Reshaping a minibinder against GTP cyclohydrolase III

The surface this binder covers on GTP cyclohydrolase III from Sulfurisphaera tokodaii is formed by two neighbouring stretches of loop and helix. It offers leucines to pack against, loop backbone to hydrogen-bond with, and several charged side chains.

Target sequence: MKIMQINLVDYKEWTESLGYDREWKIQNFQHGFLSRLNEIAAEINSFIITYRYDSYIMLLDGVLIGKNDYILTKIKELSPVPIDICFGYGKTLLDAERNCSINMDNILLAKDEKVLVAHFDLDGFSRKRFLFDAYLEVYKIYNKLFNYAMELGGLAYYFGGDNIGIFLGVDNINKVIELANSFPNMKVGIGIGNNPREALKNAAEALHIIRIYRDRKIEIVDSKN

Starting binder, 73 residues: MRLSDLGDPDDPDQFEPVLPNVLEVIKRRVPDRYSDRYVDFANELQRIAQTFRDGRLDAARDALERLFDRVMQ

Predicted starting complex, target first:
């Protein structure tokens, strides 16, 4: 599994330099920067993940990497501070994050693995609650899924609303099905793709199949063909 | 310079070790790493590696020769 990690250097110092009336400026920057990174990631059939807004992970399996220097230039131009870049390779996405290196050529020629995305849909779960009660329940489930993802060497991500994704290599598919079955009232679309964008698209298609046939809570769409 | 100066791409056991050497030649011949020319060559080399790993050895070797010739033009 392959990643790029993007870190904003001296970000705390930059935020403090904005003065005390800084929170709206920081929020404006962080959401705008993430929006631009999403566009860049989509251009190369990748996907961008952030938990801290000063550190970003781009998923690279099946991604054509000839544009990496161009993409890094665009990201540097968008950043108010210097950025540090490292590239990770490992058996799992979590191993790739932990083994991150500045040597981009290791990633260029490394073997690509198929990407698995499990899209957990909590629809109808939060609609029966007051807004903040619904958010509390979603965050409890997200914390549980985050812990499970890390046990499998994967990365969990909150998409917003009632939508949580887990990114993994395909060798964990049986464990993902077991996890999905432990939530009897949840729909889970599993997408397998040659790159992160395709895996996400296939997960969305899997969820659509679940909603149409209404006889299953788990569906798998794979780009085998 | 010839592709055979970088290793033995006709030997299946020696094919993959040649690929990093071709990448170094691409970097030297196309110093603008942001150009469409560099992007196209780097992506083609990555696809050649995948073609080889899929067991299409003759296709991978032929594509590597064509890529190298284009780089050296």
């Amino acid at each position: 599994m392959k990643i790029m990690q993007i870190n904003l250097v001296d970000y705390k110092e930059w935020t403090e330099s904005l003065g005390y009336d800084r929170e709206w400026k920081i929020q404006n920057f962080q959401h705008g920067f993430l929006s631009r990174l999403n566009e860049i990631a989509a251009e190369i059939n990748s996907f961008i993940i952030t938990y801290r807004y000063d550190s970003y992970i781009m998923l690279l399996d099946g991604v054509l990497i000839g544009k990496n220097d161009y993409i890094l230039t665009k990201i540097k131009e968008l950043s108010p501070v210097p950025i540090d870049i490292c590239f990770g390779y490992g058996k799992t996405l979590l191993d790739a994050e932990r083994n991150c290196s500045i040597n981009m050529d290791n990633i260029l020629l490394a073997k690509d693995e198929k990407v698995l995305v499990a899209h957990f849909d909590l629809d109808g779960f939060s609609r029966k609650r007051f807004l903040f009660d619904a958010y509390l329940e979603v965050y409890k489930i997200y914390n549980k899924l985050f812990n499970y993802a890390m046990e499998l060497g994967g990365l969990a991500y909150y998409f917003g609303g009632d939508n949580i994704g887990i990114f993994l290599g395909v060798d964990n598919i049986n464990k993902v099905i077991e996890l999905a079955n432990s939530f009897p009232n949840m729909k889970v679309g599993i997408g397998i793709g040659n790159n992160p964008r395709e895996a996400l698209k296939n997960a969305a298609e899997a969820l659509h199949i679940i909603r149409i046939y209404r006889d299953r809570k788990i569906e798998i769409v794979d780009s085998k063909n | 310079m010839r592709l055979s100066d970088l290793g033995d791409p006709d030997d299946p056991d020696q094919f993959e070790p040649v690929l990093p050497n071709v990448l170094e030649v691409i970097k030297r011949r196309v110093p603008d790493r942001y150009s469409d020319r560099y992007v196209d060559f780097a992506n083609e080399l990555q696809r050649i590696a995948q073609t080889f790993r899929d067991g299409r050895l003759d296709a991978a070797r032929d594509a590597l020769e064509r890529l190298f010739d284009r780089v050296m033009q």

At the outset, the binder's first helix lies against target Asp105, Leu108 and Leu109. A connecting loop meets target Asp69, Tyr70 and Thr73, and the second helix runs from the target's Val63 to Lys67 loop across to Lys111.

All structures and binding effects here are computed, not measured, and may be mistaken. Each variant makes one or more swaps in the best binder so far, called the parent, and is compared with it.

Pro20Trp/Gln46Trp reduces predicted binding. In the parent, Pro20 on the first helix touches target Leu109, while Gln46 on the second hydrogen-bonds to the backbone of target Val63 and Ile65. The variant cannot be placed reliably, so crowding by the tryptophans is only a guess.

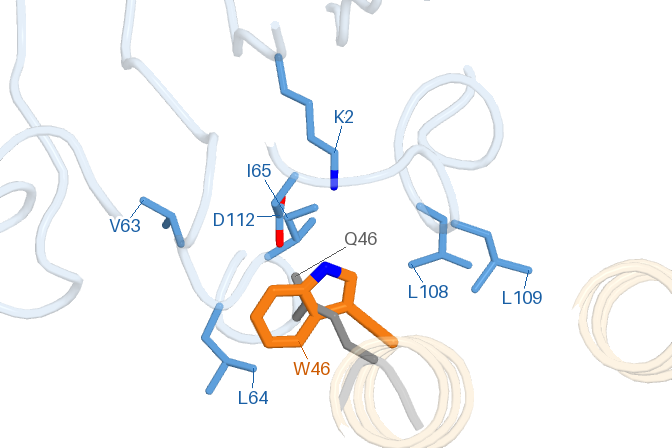
Gln46Trp near target Val63, Leu64 and Ile65, with the old side chain gray, the new one orange and target residues blue. The close-ups each come from a single predicted structure, whose polar contacts are dashed; the description keeps to bonds found in a majority of the models.

Val39Gln leaves predicted binding essentially unchanged. This second-helix valine rests on target Gly66 and Lys67; glutamine keeps Gly66 and hydrogen-bonds to target Asp69. Among other shifts, binder Tyr34 loses its bond to target Thr73, so gains and losses may cancel. The parent stays.

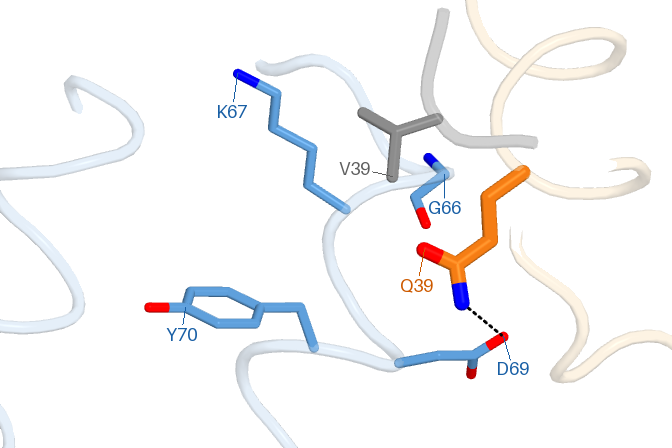
Val39Gln beside target Gly66, Lys67 and Asp69.

With Pro20Phe, predicted binding is again about the same. Phenylalanine lies on target Leu109 as proline does, and although the second helix picks up contacts, the larger side chain brings no evident advantage and is not kept.

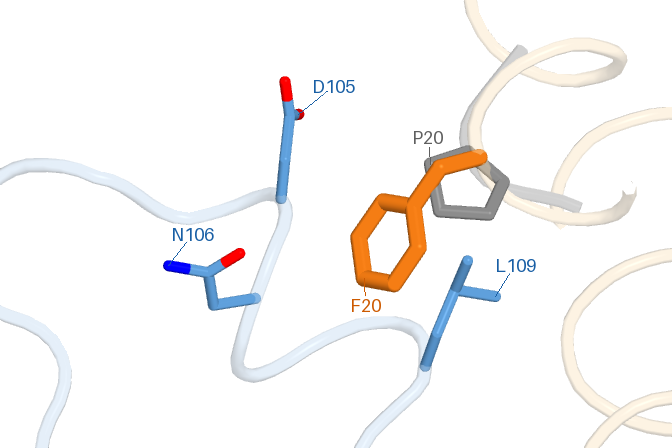
Pro20Phe with target Asp105, Asn106 and Leu109.

Val39Trp/Asn43Ile is expected to hurt. Binder Asn43, on the second helix, normally touches target Leu64 and bonds to the Gly66 backbone. Isoleucine's side chain cannot make that bond, and tryptophan may be too bulky, but without a trustworthy pose the cause stays open.

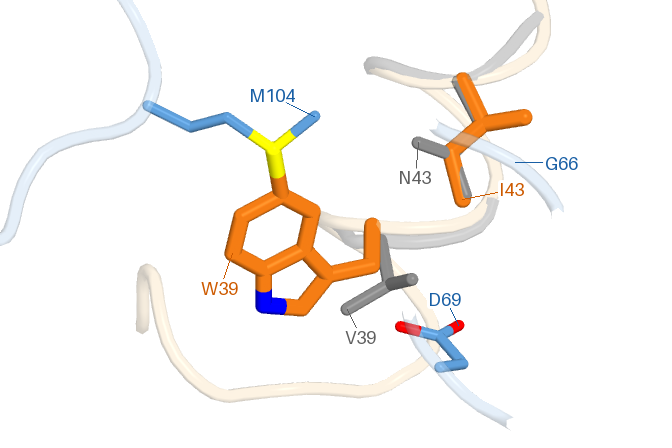
Val39Trp/Asn43Ile near target Gly66, Asp69 and Met104, with the old binder laid onto the new pose.

With Gln46Trp alone, the modelled interface deteriorates sharply. Again no dependable pose emerges. A glutamine amide can both donate and accept hydrogen bonds, which probably suits the backbone of target Val63 and Ile65 in a way that a large indole cannot.

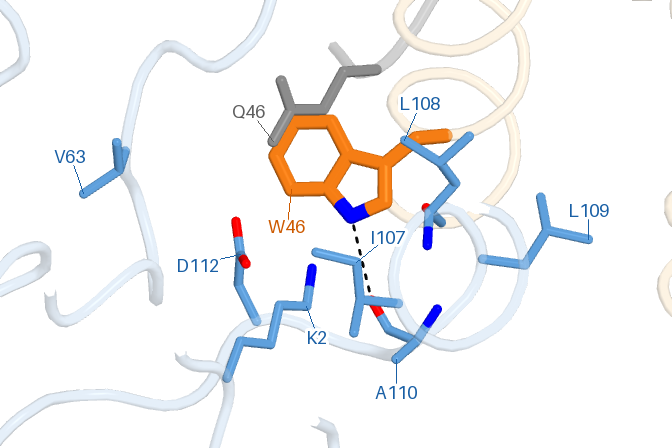
Gln46Trp among target Val63, Leu108 and Leu109.

Arg53His greatly improves predicted binding. Arginine, on the second helix, bonds to the backbone of target Leu109 and leans on Lys111. Histidine does both and adds a bond to the Lys111 backbone. Binder Gln46, Ala49 and Gln50 also gain contacts with target Leu108, Leu109 and Ala110, respectively, suggesting that the compact ring lets the helix settle more snugly. This variant becomes the parent.

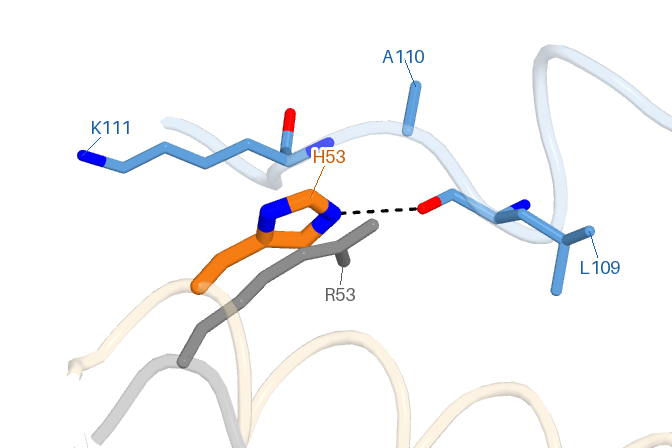
Arg53His against target Leu109, Ala110 and Lys111.

His53Gln is expected to hurt. Glutamine retains the backbone bond to target Leu109 but not the one to Lys111, and binder Gln50 also loses touch with that lysine. A flexible amide seems to fit here less well than the ring.

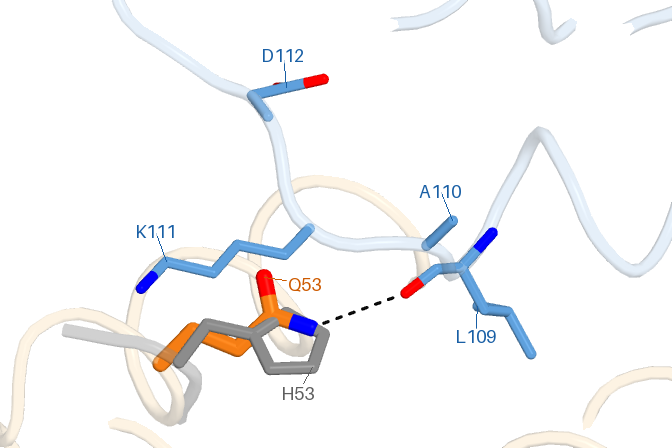
His53Gln along target Leu109 to Asp112.

The modelled interface deteriorates with Tyr38Ser/Ala49Ile, both in the second helix. Tyr38 only grazes target Gly66, and serine makes no lasting contact. Isoleucine extends Ala49's contact with target Leu109 to Leu108, but binder Leu19 and Leu45 come away from Leu109. The branched side chain may disturb its neighbours, though losing the tyrosine could also matter.

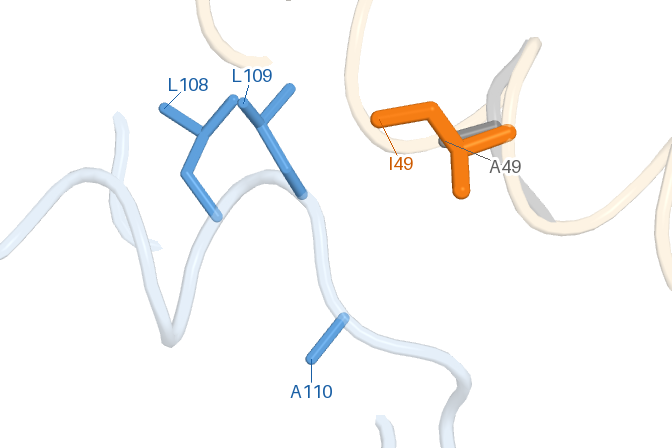
Ala49Ile facing target Leu108, Leu109 and Ala110.

Arg33Pro/Asn43Asp makes little difference to predicted binding. In the binder's loop, proline still touches target Asp69 but gives up arginine's salt bridge to it. Aspartate preserves asparagine's contacts with target Leu64 and Gly66. Binder Glu24 is no longer close to the like-charged target Asp105, which may offset the lost bridge. Neither swap is adopted here.

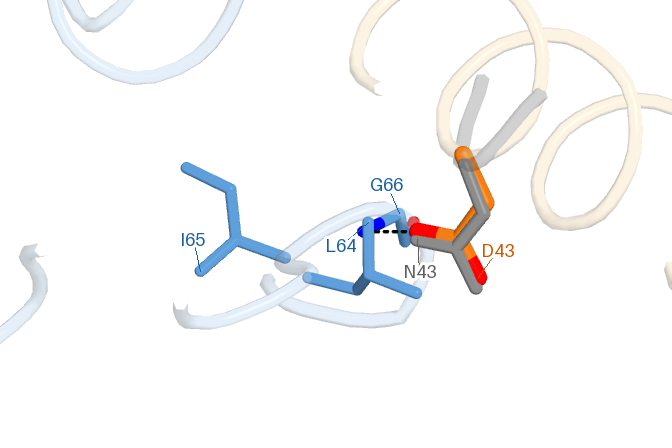
Asn43Asp beside target Leu64, Ile65 and Gly66.

Predicted binding is reduced by His53Glu. Glutamate still lies against target Lys111 but loses both of histidine's backbone bonds. A likely reason is that a carboxylate has no hydrogen to donate to backbone carbonyls, and the nearby lysine's charge does not make up for that.

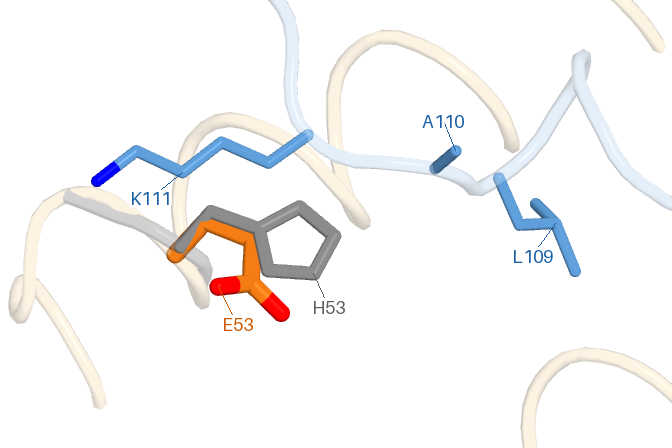
His53Glu near target Leu109, Ala110 and Lys111.

With Tyr34Leu/Val39Ala, the modelled interface improves. In the binder's loop, leucine stays on target Asp69 and exchanges tyrosine's hydrogen bond to Thr73 for packing against Tyr70. Alanine keeps valine's contact with target Lys67 but not Gly66. Hydrophobic contact with the aromatic residue may help, as may the smaller side chain at 39. Their effects cannot be separated, and both enter the parent.

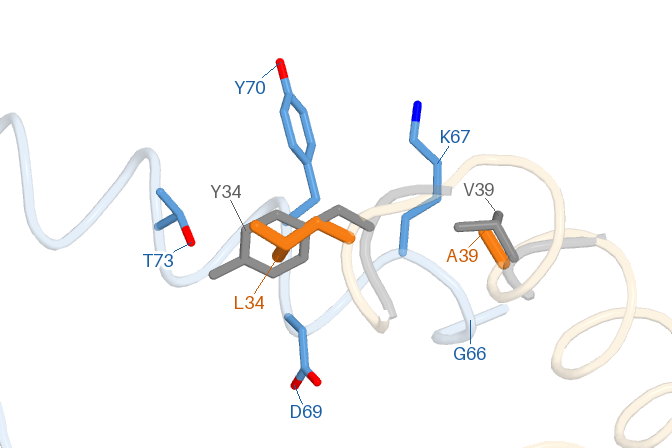
Tyr34Leu/Val39Ala with target Gly66, Lys67, Asp69, Tyr70 and Thr73.

Repeated on this parent, Arg33Pro/Asn43Asp leaves predicted binding roughly unchanged. The salt bridge to target Asp69 disappears again, while aspartate holds asparagine's contacts. That bridge appears dispensable in this pairing, but the parent is retained.

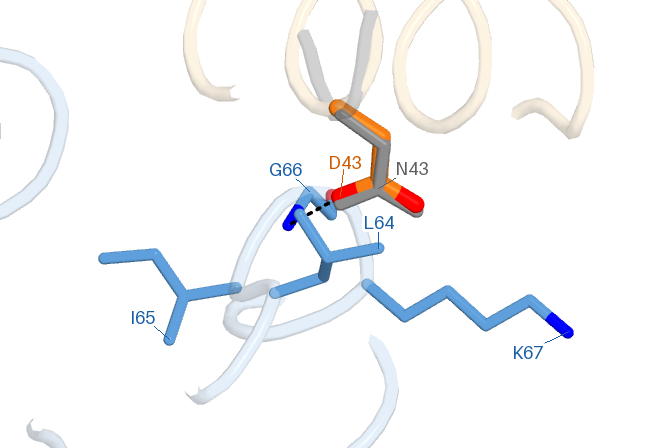
Asn43Asp along the target loop from Leu64 to Lys67.

Pro20Ala/Asn43Asp is expected to help slightly. Alanine only brushes target Leu109, where proline packs, and aspartate again keeps target Leu64 and Gly66. Binder Ala39 now reaches Gly66 too. These contacts hardly explain the gain; alanine's preference for helices might contribute, but neither swap is tested alone. Both are carried forward.

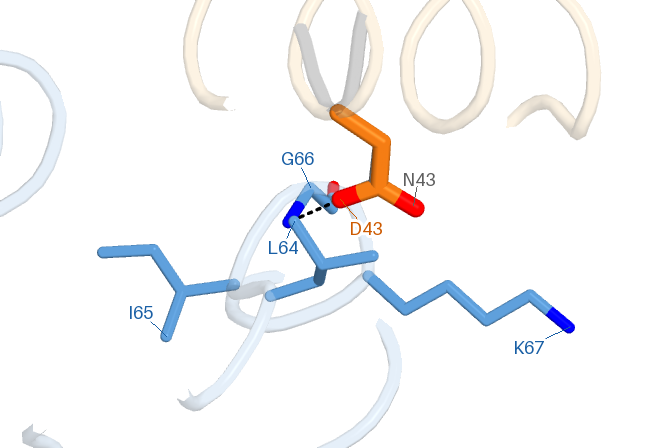
Asn43Asp next to target Leu64, Gly66 and Lys67.

Predicted binding holds about steady with Pro17Ala/His53Tyr. Position 17, in the first helix, has no persistent target contact either way. Tyrosine keeps the backbone bond to target Leu109 and loses the one to Lys111, but packs against Ala110 as well as Lys111. Its ring may compensate through packing, although the accompanying swap clouds the comparison. The parent stands.

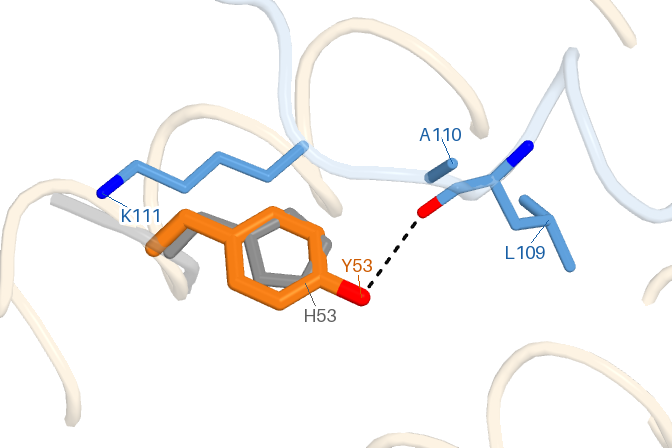
His53Tyr over target Leu109, Ala110 and Lys111.

Asp36Lys/Ala49Met reduces predicted binding. Neither residue at second-helix position 36 engages the target steadily. Methionine touches target Leu109 as alanine does, but binder Leu45, Leu34 and Ala39 lose target Leu109, Tyr70 and Gly66, respectively. As with isoleucine, bulk at 49 may displace the helix, though the charge reversal cannot be excluded.

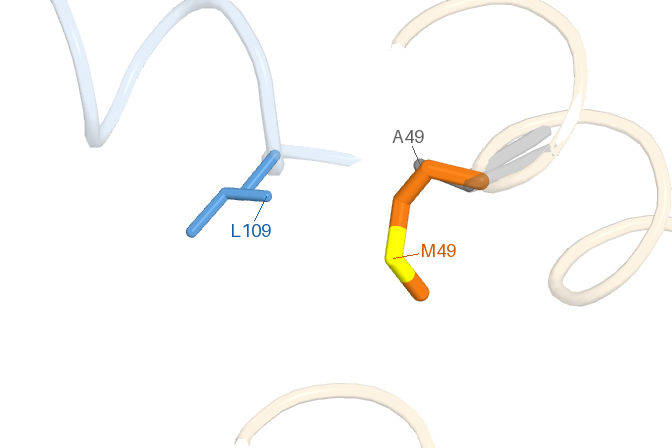
Ala49Met against target Leu109.

Ala39Thr/Gln46Leu is expected to hurt badly. Threonine keeps target Gly66 but loses Lys67. Leucine finds hydrophobic partners in target Leu64, Ile65 and Leu109, yet forfeits glutamine's bonds to the Val63 and Ile65 backbone. Taken with Gln46Trp, this suggests that packing cannot replace those bonds, although threonine may share the blame.

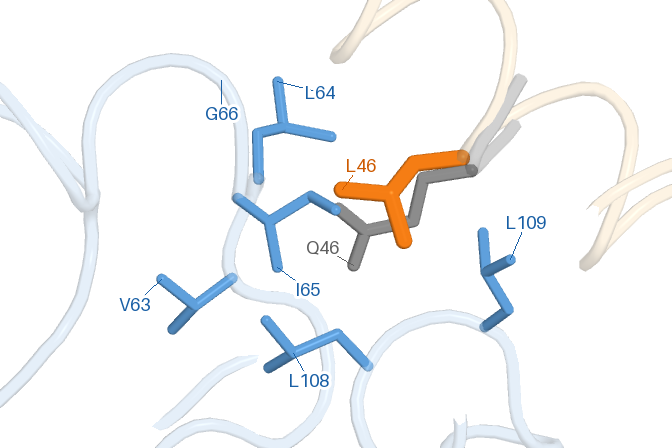
Gln46Leu among target Val63, Leu64, Ile65 and Leu109.

With Leu19Tyr/Tyr38Asn, predicted binding is greatly reduced. On the first helix, tyrosine keeps leucine's contact with target Leu109 and adds a bond to the Leu108 backbone, while Asn38 loses the faint touch on target Gly66. Despite other new contacts, binder Arg33 and Leu34 both let go of target Asp69. Either swap might shift the binder's loop, at a cost exceeding the local gains.

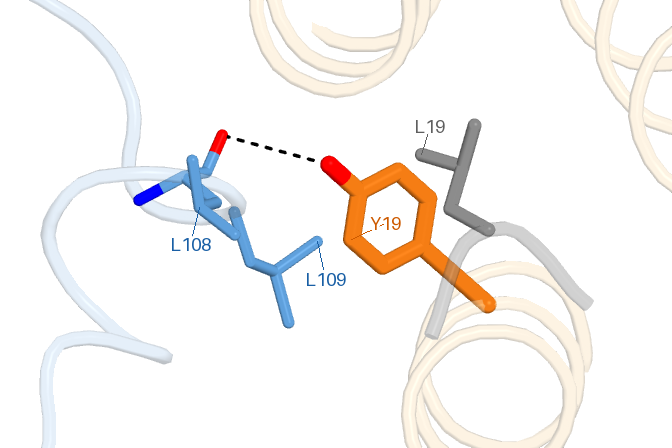
Leu19Tyr beside target Leu108 and Leu109.

The best design carries Pro20Ala/Tyr34Leu/Val39Ala/Asn43Asp/Arg53His. Its predicted binding is greatly improved over the start, and its interface is modelled with confidence.

Final sequence: MRLSDLGDPDDPDQFEPVLANVLEVIKRRVPDRLSDRYADFADELQRIAQTFHDGRLDAARDALERLFDRVMQ

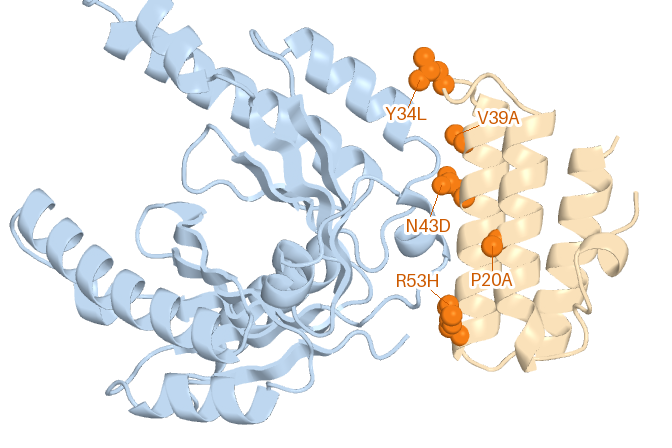
The whole final complex, with the target pale blue, the binder pale orange and side chains that differ from the start as orange spheres.

Against this target, the predictions favor a second helix that hydrogen-bonds to exposed backbone. Binder position 46 does best as glutamine, reaching target Val63 and Ile65. Position 53 favors histidine, the only swap shown to help predicted binding on its own, with tyrosine apparently tolerated. Binder Gln50 bonds to the backbone of target Ala110 and Asp112, and either asparagine or aspartate at 43 serves target Gly66.

Around these anchors, the models favor modest nonpolar side chains: binder Leu19, Leu45 and Ala49 around target Leu109, and Leu34 together with Ala39 along target Gly66 to Tyr70. Binder Lys27 and Arg33 form salt bridges with target Asp105 and Asp69, though the first is untested and the second seems optional. The predictions argue against tryptophan or leucine at 46 and against arginine, glutamine or glutamate at 53. More tentatively, since the evidence comes from paired swaps, they discourage enlarging 19 or 49, replacing binder Tyr38 with a small polar residue, and combining tryptophan at 39 with isoleucine at 43.